The target was an LTXXQ motif protein from Bacteroidota, or possibly one domain of it, with this sequence: MKRKLFILGLMIFTAMSLSAQLPKFMELSPEVRAKTHTEWMITTLKLNPNLSEKIYSINLQFAKEVEPVKSDEISKFKKIKIIRNADGERLKQFKTFMTPDQVETYIQKRKELFDEERKREKESAKN

The starting design was a 65-residue minibinder with two helices: DDDDEDEFRAEAREELRAFRSLLRRYRRAVASGSASEEEIRELKSDLAVIRDDIQIARAIALSDN

This is the structural model for those sequences.
Amino acid sequence: MKRKLFILGLMIFTAMSLSAQLPKFMELSPEVRAKTHTEWMITTLKLNPNLSEKIYSINLQFAKEVEPVKSDEISKFKKIKIIRNADGERLKQFKTFMTPDQVETYIQKRKELFDEERKREKESAKN
Amino acid sequence: DDDDEDEFRAEAREELRAFRSLLRRYRRAVASGSASEEEIRELKSDLAVIRDDIQIARAIALSDN
Repeated sequence: MKRKLFILGLMIFTAMSLSAQLPKFMELSPEVRAKTHTEWMITTLKLNPNLSEKIYSINLQFAKEVEPVKSDEISKFKKIKIIRNADGERLKQFKTFMTPDQVETYIQKRKELFDEERKREKESAKN
Repeated sequence: DDDDEDEFRAEAREELRAFRSLLRRYRRAVASGSASEEEIRELKSDLAVIRDDIQIARAIALSDN
């Protein structure tokens, strides 16, 4: 249960805190979530800081588009569709100014965050 | 809902078809020896994106418990 909710949340907030609990992070505003993800992207991908406003605008659009997934009234399949559509739009926009290598690195680095959080959850469950 | 799951399955089939098509393009580009390095990098990046999308969607779909 908790691991499955975390997987869904990770897709929404890939750069979130390595120690974050999914429910607490999802309680943050779309603005805070977008800011956090933007700052992580700049730092991790070593992007020029002058891109911050453009990246923030893109991440804010994503954060707002995925807000409906917080609802218990929609199926997990519809939640998947909302997330995929929003992320597809986000990646399309990133591709207008990020190189293919930068995009591939972004995908790899956010996958690493997912794997690290899953590992940490497994260690917590043992205790 | 059954309708939401049916739509998901249809979209998953479309996405898998797109992945296979992209993989064929990548393999042809590598084998031809005439594709630029930039073209190869773009195909690799596109493959990484669609593979990640497929993996995440599958993980969420299997998360009933």

The site was mostly helical. At one end, the target's hydrophobic F77 and I80 sat among the positively charged K76, K78, K81 and R84. At the other, its P100, V103 and I107 lay beside the acidic D101 and E104. All structures and binding effects here are model predictions, and experiments might show something different. Each step mutated the baseline, meaning the best binder up to that point.

The first step combined E7R, D52E, I60L and L62Y. The binder's E7 and D52 had formed salt bridges with target K81 and R110, respectively, while I60 rested on target I80 and L62 grazed K76. The way I see it, the set was a large loss for predicted binding. The variant could not be placed confidently on the target, perhaps partly because arginine put a positive charge beside K81.

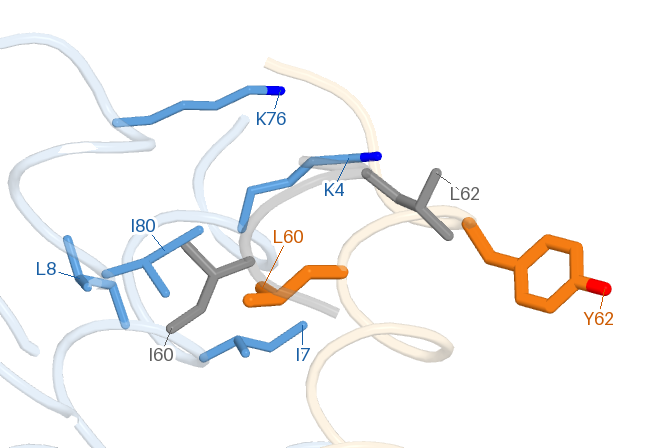
I60L and L62Y overlaid on the earlier pose near target K4, L8, K76 and I80, with old side chains gray, new ones orange and target residues blue. Only one of the repeated predictions is pictured each time, with dashes for its possible hydrogen bonds; the description keeps to bonds found in a majority of the models.

Next came D4Y, E5I, E42L and D53Y. In helix 1, D4 had hydrogen-bonded to target S75 and E5 had touched F77. In helix 2, E42 had brushed target P100 and D53 had paired with R84. The mutations sharply weakened predicted affinity. No reliable pose emerged, and removing so much negative charge may have suited the site's basic end poorly.

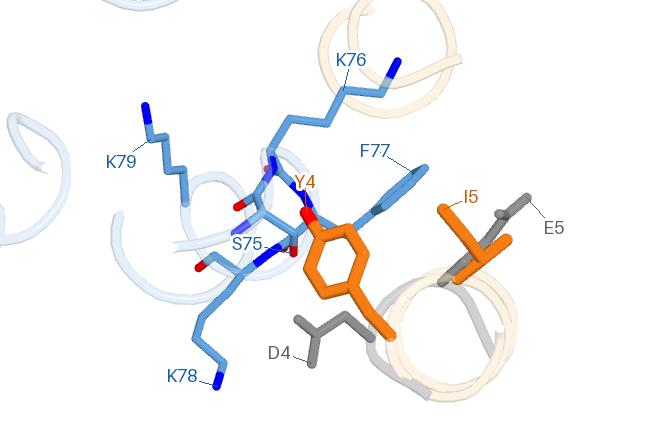
D4Y and E5I overlaid on the earlier pose, beside target S75, F77 and K78.

D1S and R41M changed the binder's first residue, which skimmed target S75, and a helix 2 arginine that formed a salt bridge with target D101. Applied to this binder, the pair was predicted to be detrimental to binding. The placement became uncertain, possibly because methionine could not replace the attraction to D101.

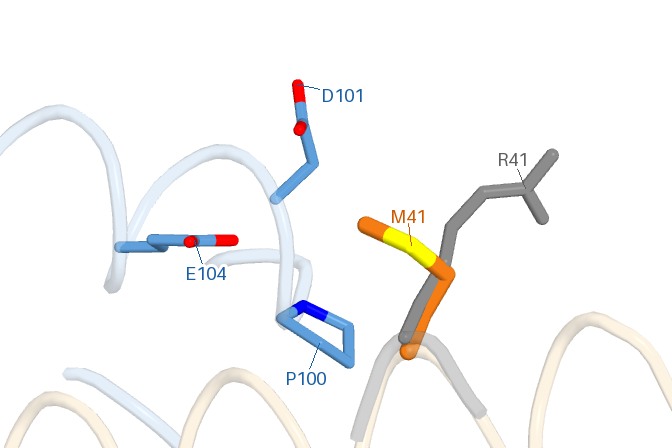
R41M near target P100, D101 and E104.

K44R, S45A and R51K all fell in helix 2. K44 had only just reached target E104, S45 had hydrogen-bonded to the backbone of target P100, and R51 had no steady partner. I read this as a large gain for predicted binding, and it became the baseline. R44 now lay against E104 in a salt bridge, while A45 kept contact with P100 without the hydrogen bond. Arginine's longer reach and broad charged tip offered a plausible explanation, though no mutation was tested alone.

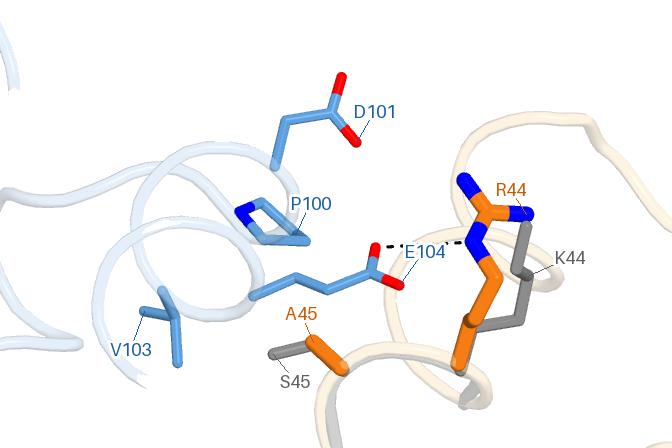
S45A and K44R with target P100, D101, V103 and E104.

The following step tried E7Y, E42W, A45M and D53Y. The binder's E7 and D53 had paired with target K81 and R84, while E42 and A45 sat against target P100. The combination weakened predicted affinity. The binder shifted: Y7 met target F77 and K78, W42 and M45 reached target V103, and Y53 hydrogen-bonded to target D87. Those additions may not have repaid the lost salt bridges, or the lost packing of binder F8 on I80 and binder R44 on E104.

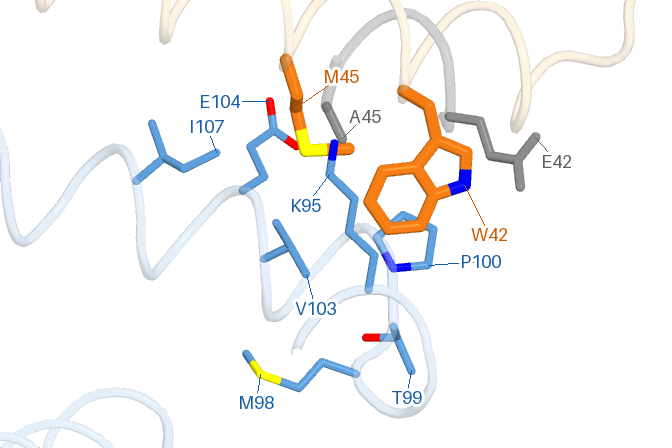
A45M and E42W among target K95, P100, V103 and E104.

E15A and R44M removed a charge from each helix, where E15 had paired with target R84 and R44 with target E104. In this binder, they were predicted to be highly detrimental to binding. There was no dependable pose. Losing charge pairing at both ends of the site was a possible cause.

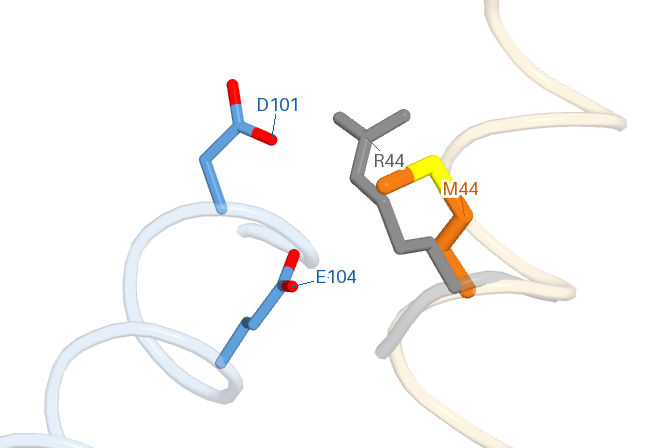
R44M beside target D101 and E104.

F8L, A45L and I60V resized hydrophobic side chains. F8 had lain against target F77 and I80, A45 against target P100, and I60 against target I80. As I see it, this was a large loss for modelled binding. The new residues all kept those partners and added others, but the pose moved, breaking salt bridges from binder E11 to target K81 and binder D46 to target K95. The altered shapes may have seated the helices less well overall.

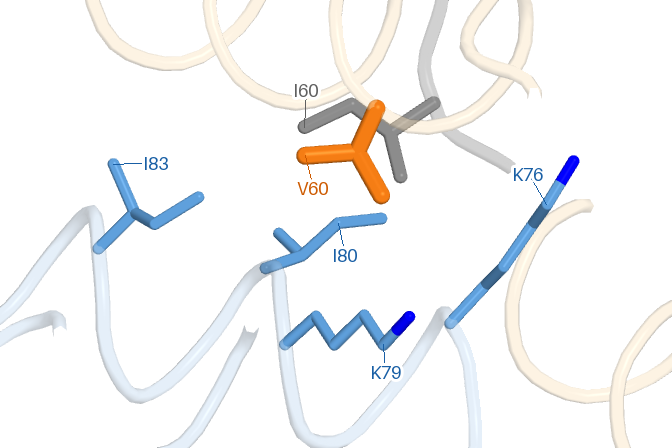
I60V with target K76, K79, I80 and I83.

Another step joined F8L to A45S, D53S and A57K. The old residues had touched the target's F77 and I80 (F8), P100 (A45) and R84 (D53), with A57 just short of firm contact with I80 and R84. Predicted affinity fell steeply, and no convincing pose remained. A lysine near target R84 could have been repelled, and leucine offered less surface than the aromatic ring.

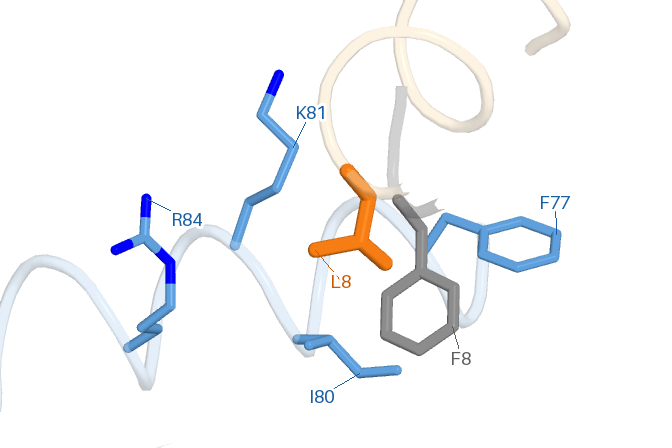
F8L near target F77, I80, K81 and R84.

R41S, D53S, A57Y and A59L ran along helix 2. In this baseline, R41 lightly touched target P100 and D101, D53 paired with target R84, A57 grazed that same arginine, and A59 rested on target F114. The set was predicted to be detrimental to binding. S41 contacted P100, and both S53 and Y57 hydrogen-bonded to R84. However, L59 lost F114 and binder S63 lost its backbone hydrogen bond to target K76, suggesting that the added bulk unsettled the binder's C-terminal end.

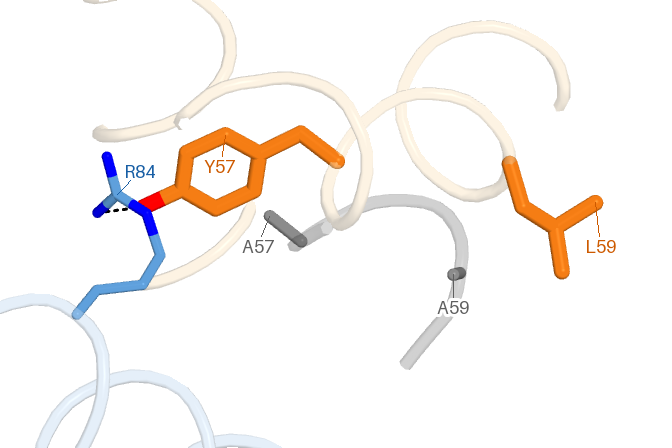
A59L and A57Y near target R84, with the old binder overlaid on the new pose.

Then came R44F, I56P and I60Y. R44 had paired with target E104, I56 had no lasting contact, and I60 had leaned on target I80. To my eye, this was a large loss for predicted binding. The variant found no trustworthy placement. Proline lacks the backbone NH that a helix needs, so it may have distorted helix 2, on top of the lost charge at position 44.

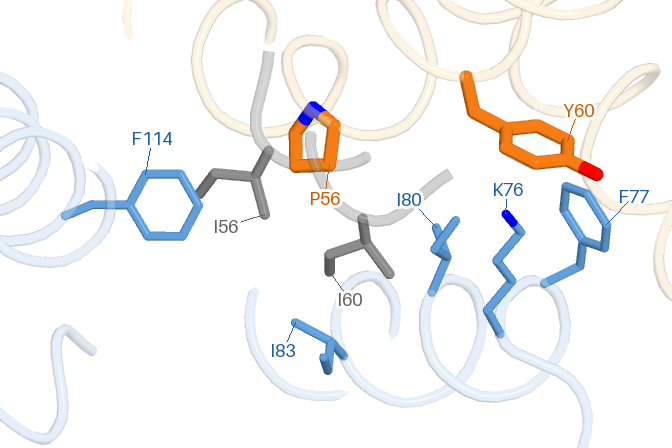
I60Y and I56P overlaid on the earlier pose, near target K76, I80, I83 and F114.

F8Y and D53S altered the ring lying on target F77 and I80 and the aspartate paired with target R84. Together they improved predicted affinity, and both were carried into the baseline. Y8 kept the same hydrophobic partners, while S53 hardly reached R84. These contacts did not explain the gain, though they showed that the D53 salt bridge was dispensable here.

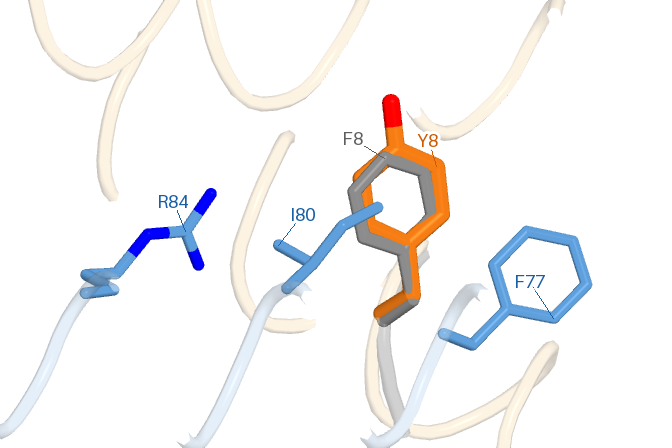
F8Y with target F77, I80 and R84.

E5V, E11I and E15F made helix 1 more hydrophobic. E5 had rested on target F77, E11 had formed salt bridges with target K81 and R84, and E15 had also paired with R84. Applied to this baseline, they were predicted to be strongly detrimental to binding. No clear pose resulted, perhaps because the helix gave up too much attraction to the basic patch at once.

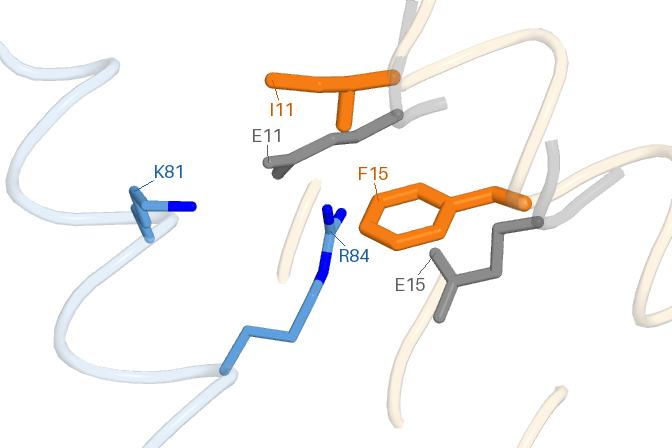
E11I and E15F overlaid on the earlier pose, beside target K81 and R84.

The next set was E5M, Y8F, R41P and A48K. Binder E5 and Y8 had shared target F77, R41 had engaged target P100 and D101, and A48 had skimmed target E104 and I107. I count this as a large loss for computed binding. With the pose unresolved, a proline within helix 2 was my main suspect, and the return to phenylalanine could not be judged separately.

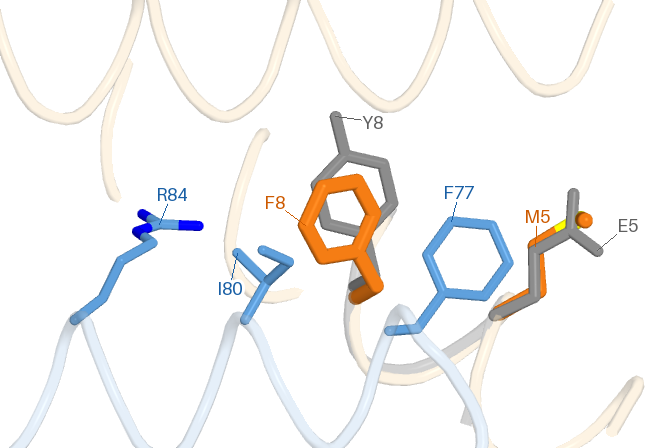
Y8F and E5M near target F77, I80 and R84.

R41H, A45M and N65R followed. R41 had touched target P100 and paired with D101, A45 had sat against target P100 and V103, and the terminal N65 had brushed target K76. The mutations lowered predicted affinity. H41 made a hydrogen bond to D101, M45 extended to target K95, and R65 found no stable partner. Trading a salt bridge for a bond from mostly neutral histidine may have cost more than methionine added.

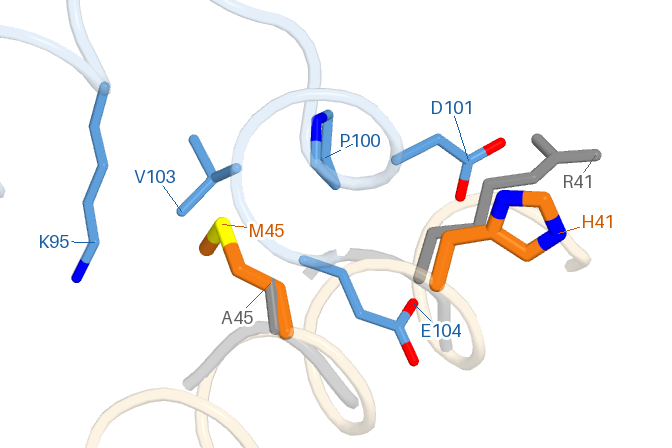
A45M and R41H with target K95, P100, D101 and V103.

E5I, S53E, A61S and S63V spanned the binder. E5 had contacted target F77, S53 had grazed target R84, and the backbones of A61 and S63 had hydrogen-bonded to target K76. This combination was predicted to be very harmful to binding. It gave no reliable pose to inspect. Branched valine might have changed the backbone shape that the tail presented to K76.

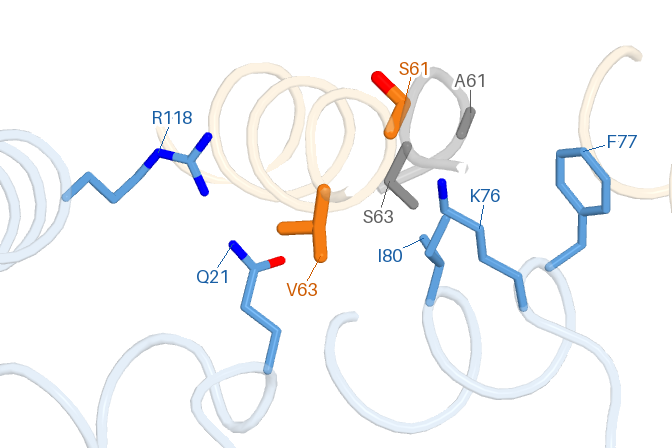
S63V and A61S near target K76, F77, I80 and R118.

D4M, R41L, E42Y and D52S each removed a charge. D4 had hydrogen-bonded to target S75, R41 had paired with target D101, and E42 had touched target P100. D52 had contacted target I107 and paired with R110, although it sat near the target's similarly charged D87. The way I see it, this was a loss for predicted binding. M4 lay on target F77 and K78, L41 and Y42 met P100, and S52 hydrogen-bonded to R110. The new packing and reduced repulsion apparently did not make up for the missing salt bridges.

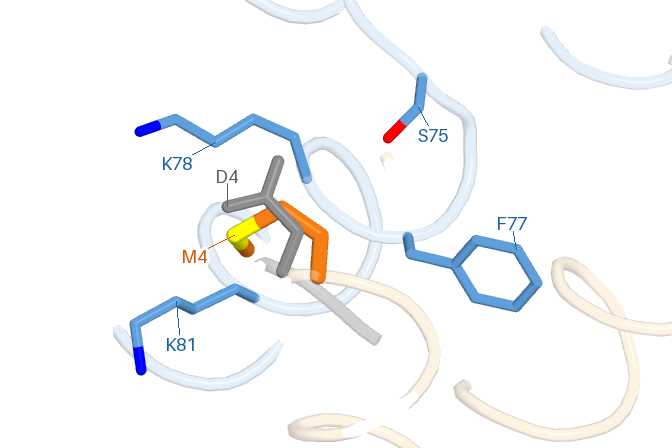
D4M beside target S75, F77, K78 and K81.

In another step, D4L, E5A, E11R and D52P replaced acids that had contacted the target's S75 (D4), F77 (E5), K81 and R84 (E11), and I107 and R110 (D52). Expected affinity dropped sharply, and the binder's position could not be established. Arginine facing positive charges and proline in the middle of a helix were both likely liabilities.

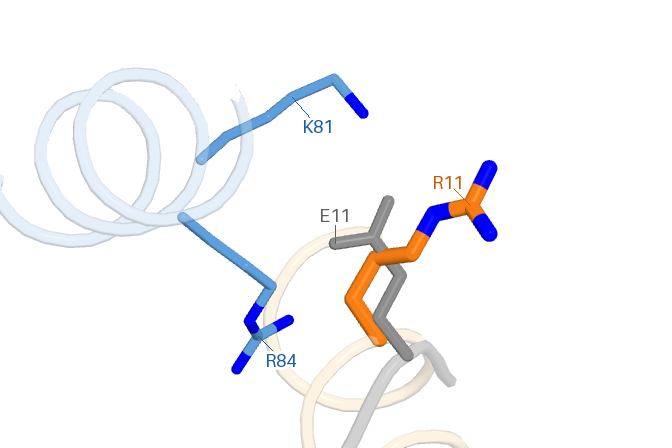
E11R overlaid on the earlier pose, near target K81 and R84.

E11V, E15Q, L16V and I50L came next. E11 had paired with target K81 and R84, and E15 with R84, while L16 and I50 made no consistent target contact. Applied to this binder, the set was predicted to be beneficial for binding, and it became the baseline. V11 packed against R84, Q15 only brushed it, and V16 and L50 stayed off the interface. Binder V49 also lost contact with target L91. Valine may have suited the hydrocarbon part of R84, but the similar E11I had been in a set that fared badly, so the accompanying mutations could have mattered as much.

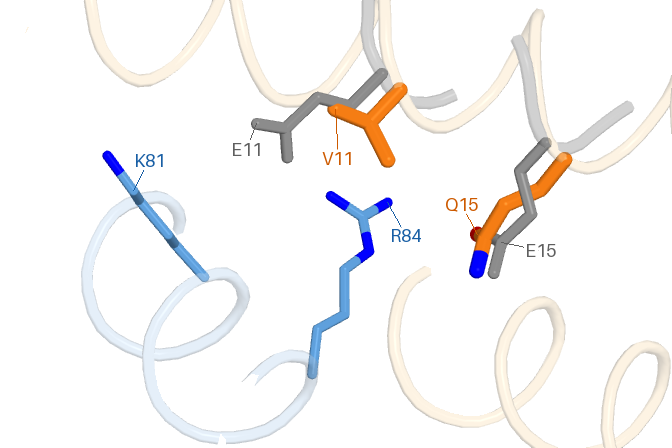
E11V and E15Q with target K81 and R84.

That design was the best overall, with far better predicted binding than the start. It carried F8Y, E11V, E15Q, L16V, K44R, S45A, I50L, R51K and D53S: DDDDEDEYRAVAREQVRAFRSLLRRYRRAVASGSASEEEIRELRADLAVLKDSIQIARAIALSDN

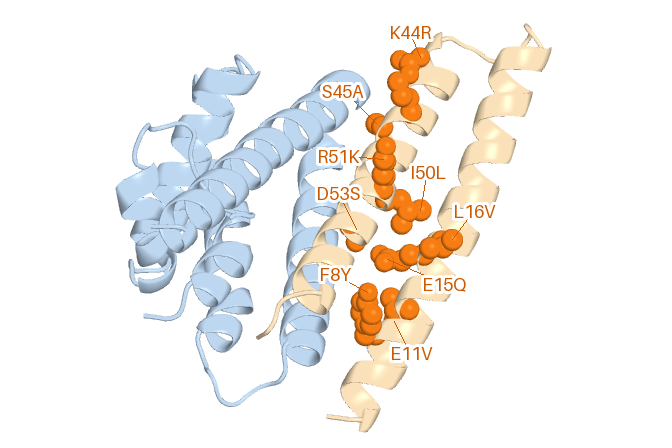
The whole final complex, with the target pale blue, the binder pale orange and side chains that differ from the start as orange spheres.

Against this target, the predictions favored hydrophobic contacts bordered by matching charges. At the basic end, that meant an aromatic ring at binder position 8 on target F77 and I80, isoleucine at 60 on target I80, and alanine at 59 against target F114. Around them, binder D4, E5 and E7 met target S75, F77 and K81, while the backbone at binder positions 61 and 63 held target K76. At the other end, the favored design placed arginines at 41 and 44 by target D101 and E104, a small alanine at 45 on target P100 and V103, and valine at 49 on target I107. Its aspartates at 46 and 52 paired with target K95 and R110. Target R84 did not need an acidic partner, since the best design had neutral residues at 11, 15 and 53.

The predictions disfavored sets that put proline in helix 2, pointed positive charges at target K81 or R84, enlarged binder position 45, or replaced binder E5, R41, R44, D52 or I60. Because every step changed several residues, these preferences were firmer for the combinations than for any single mutation.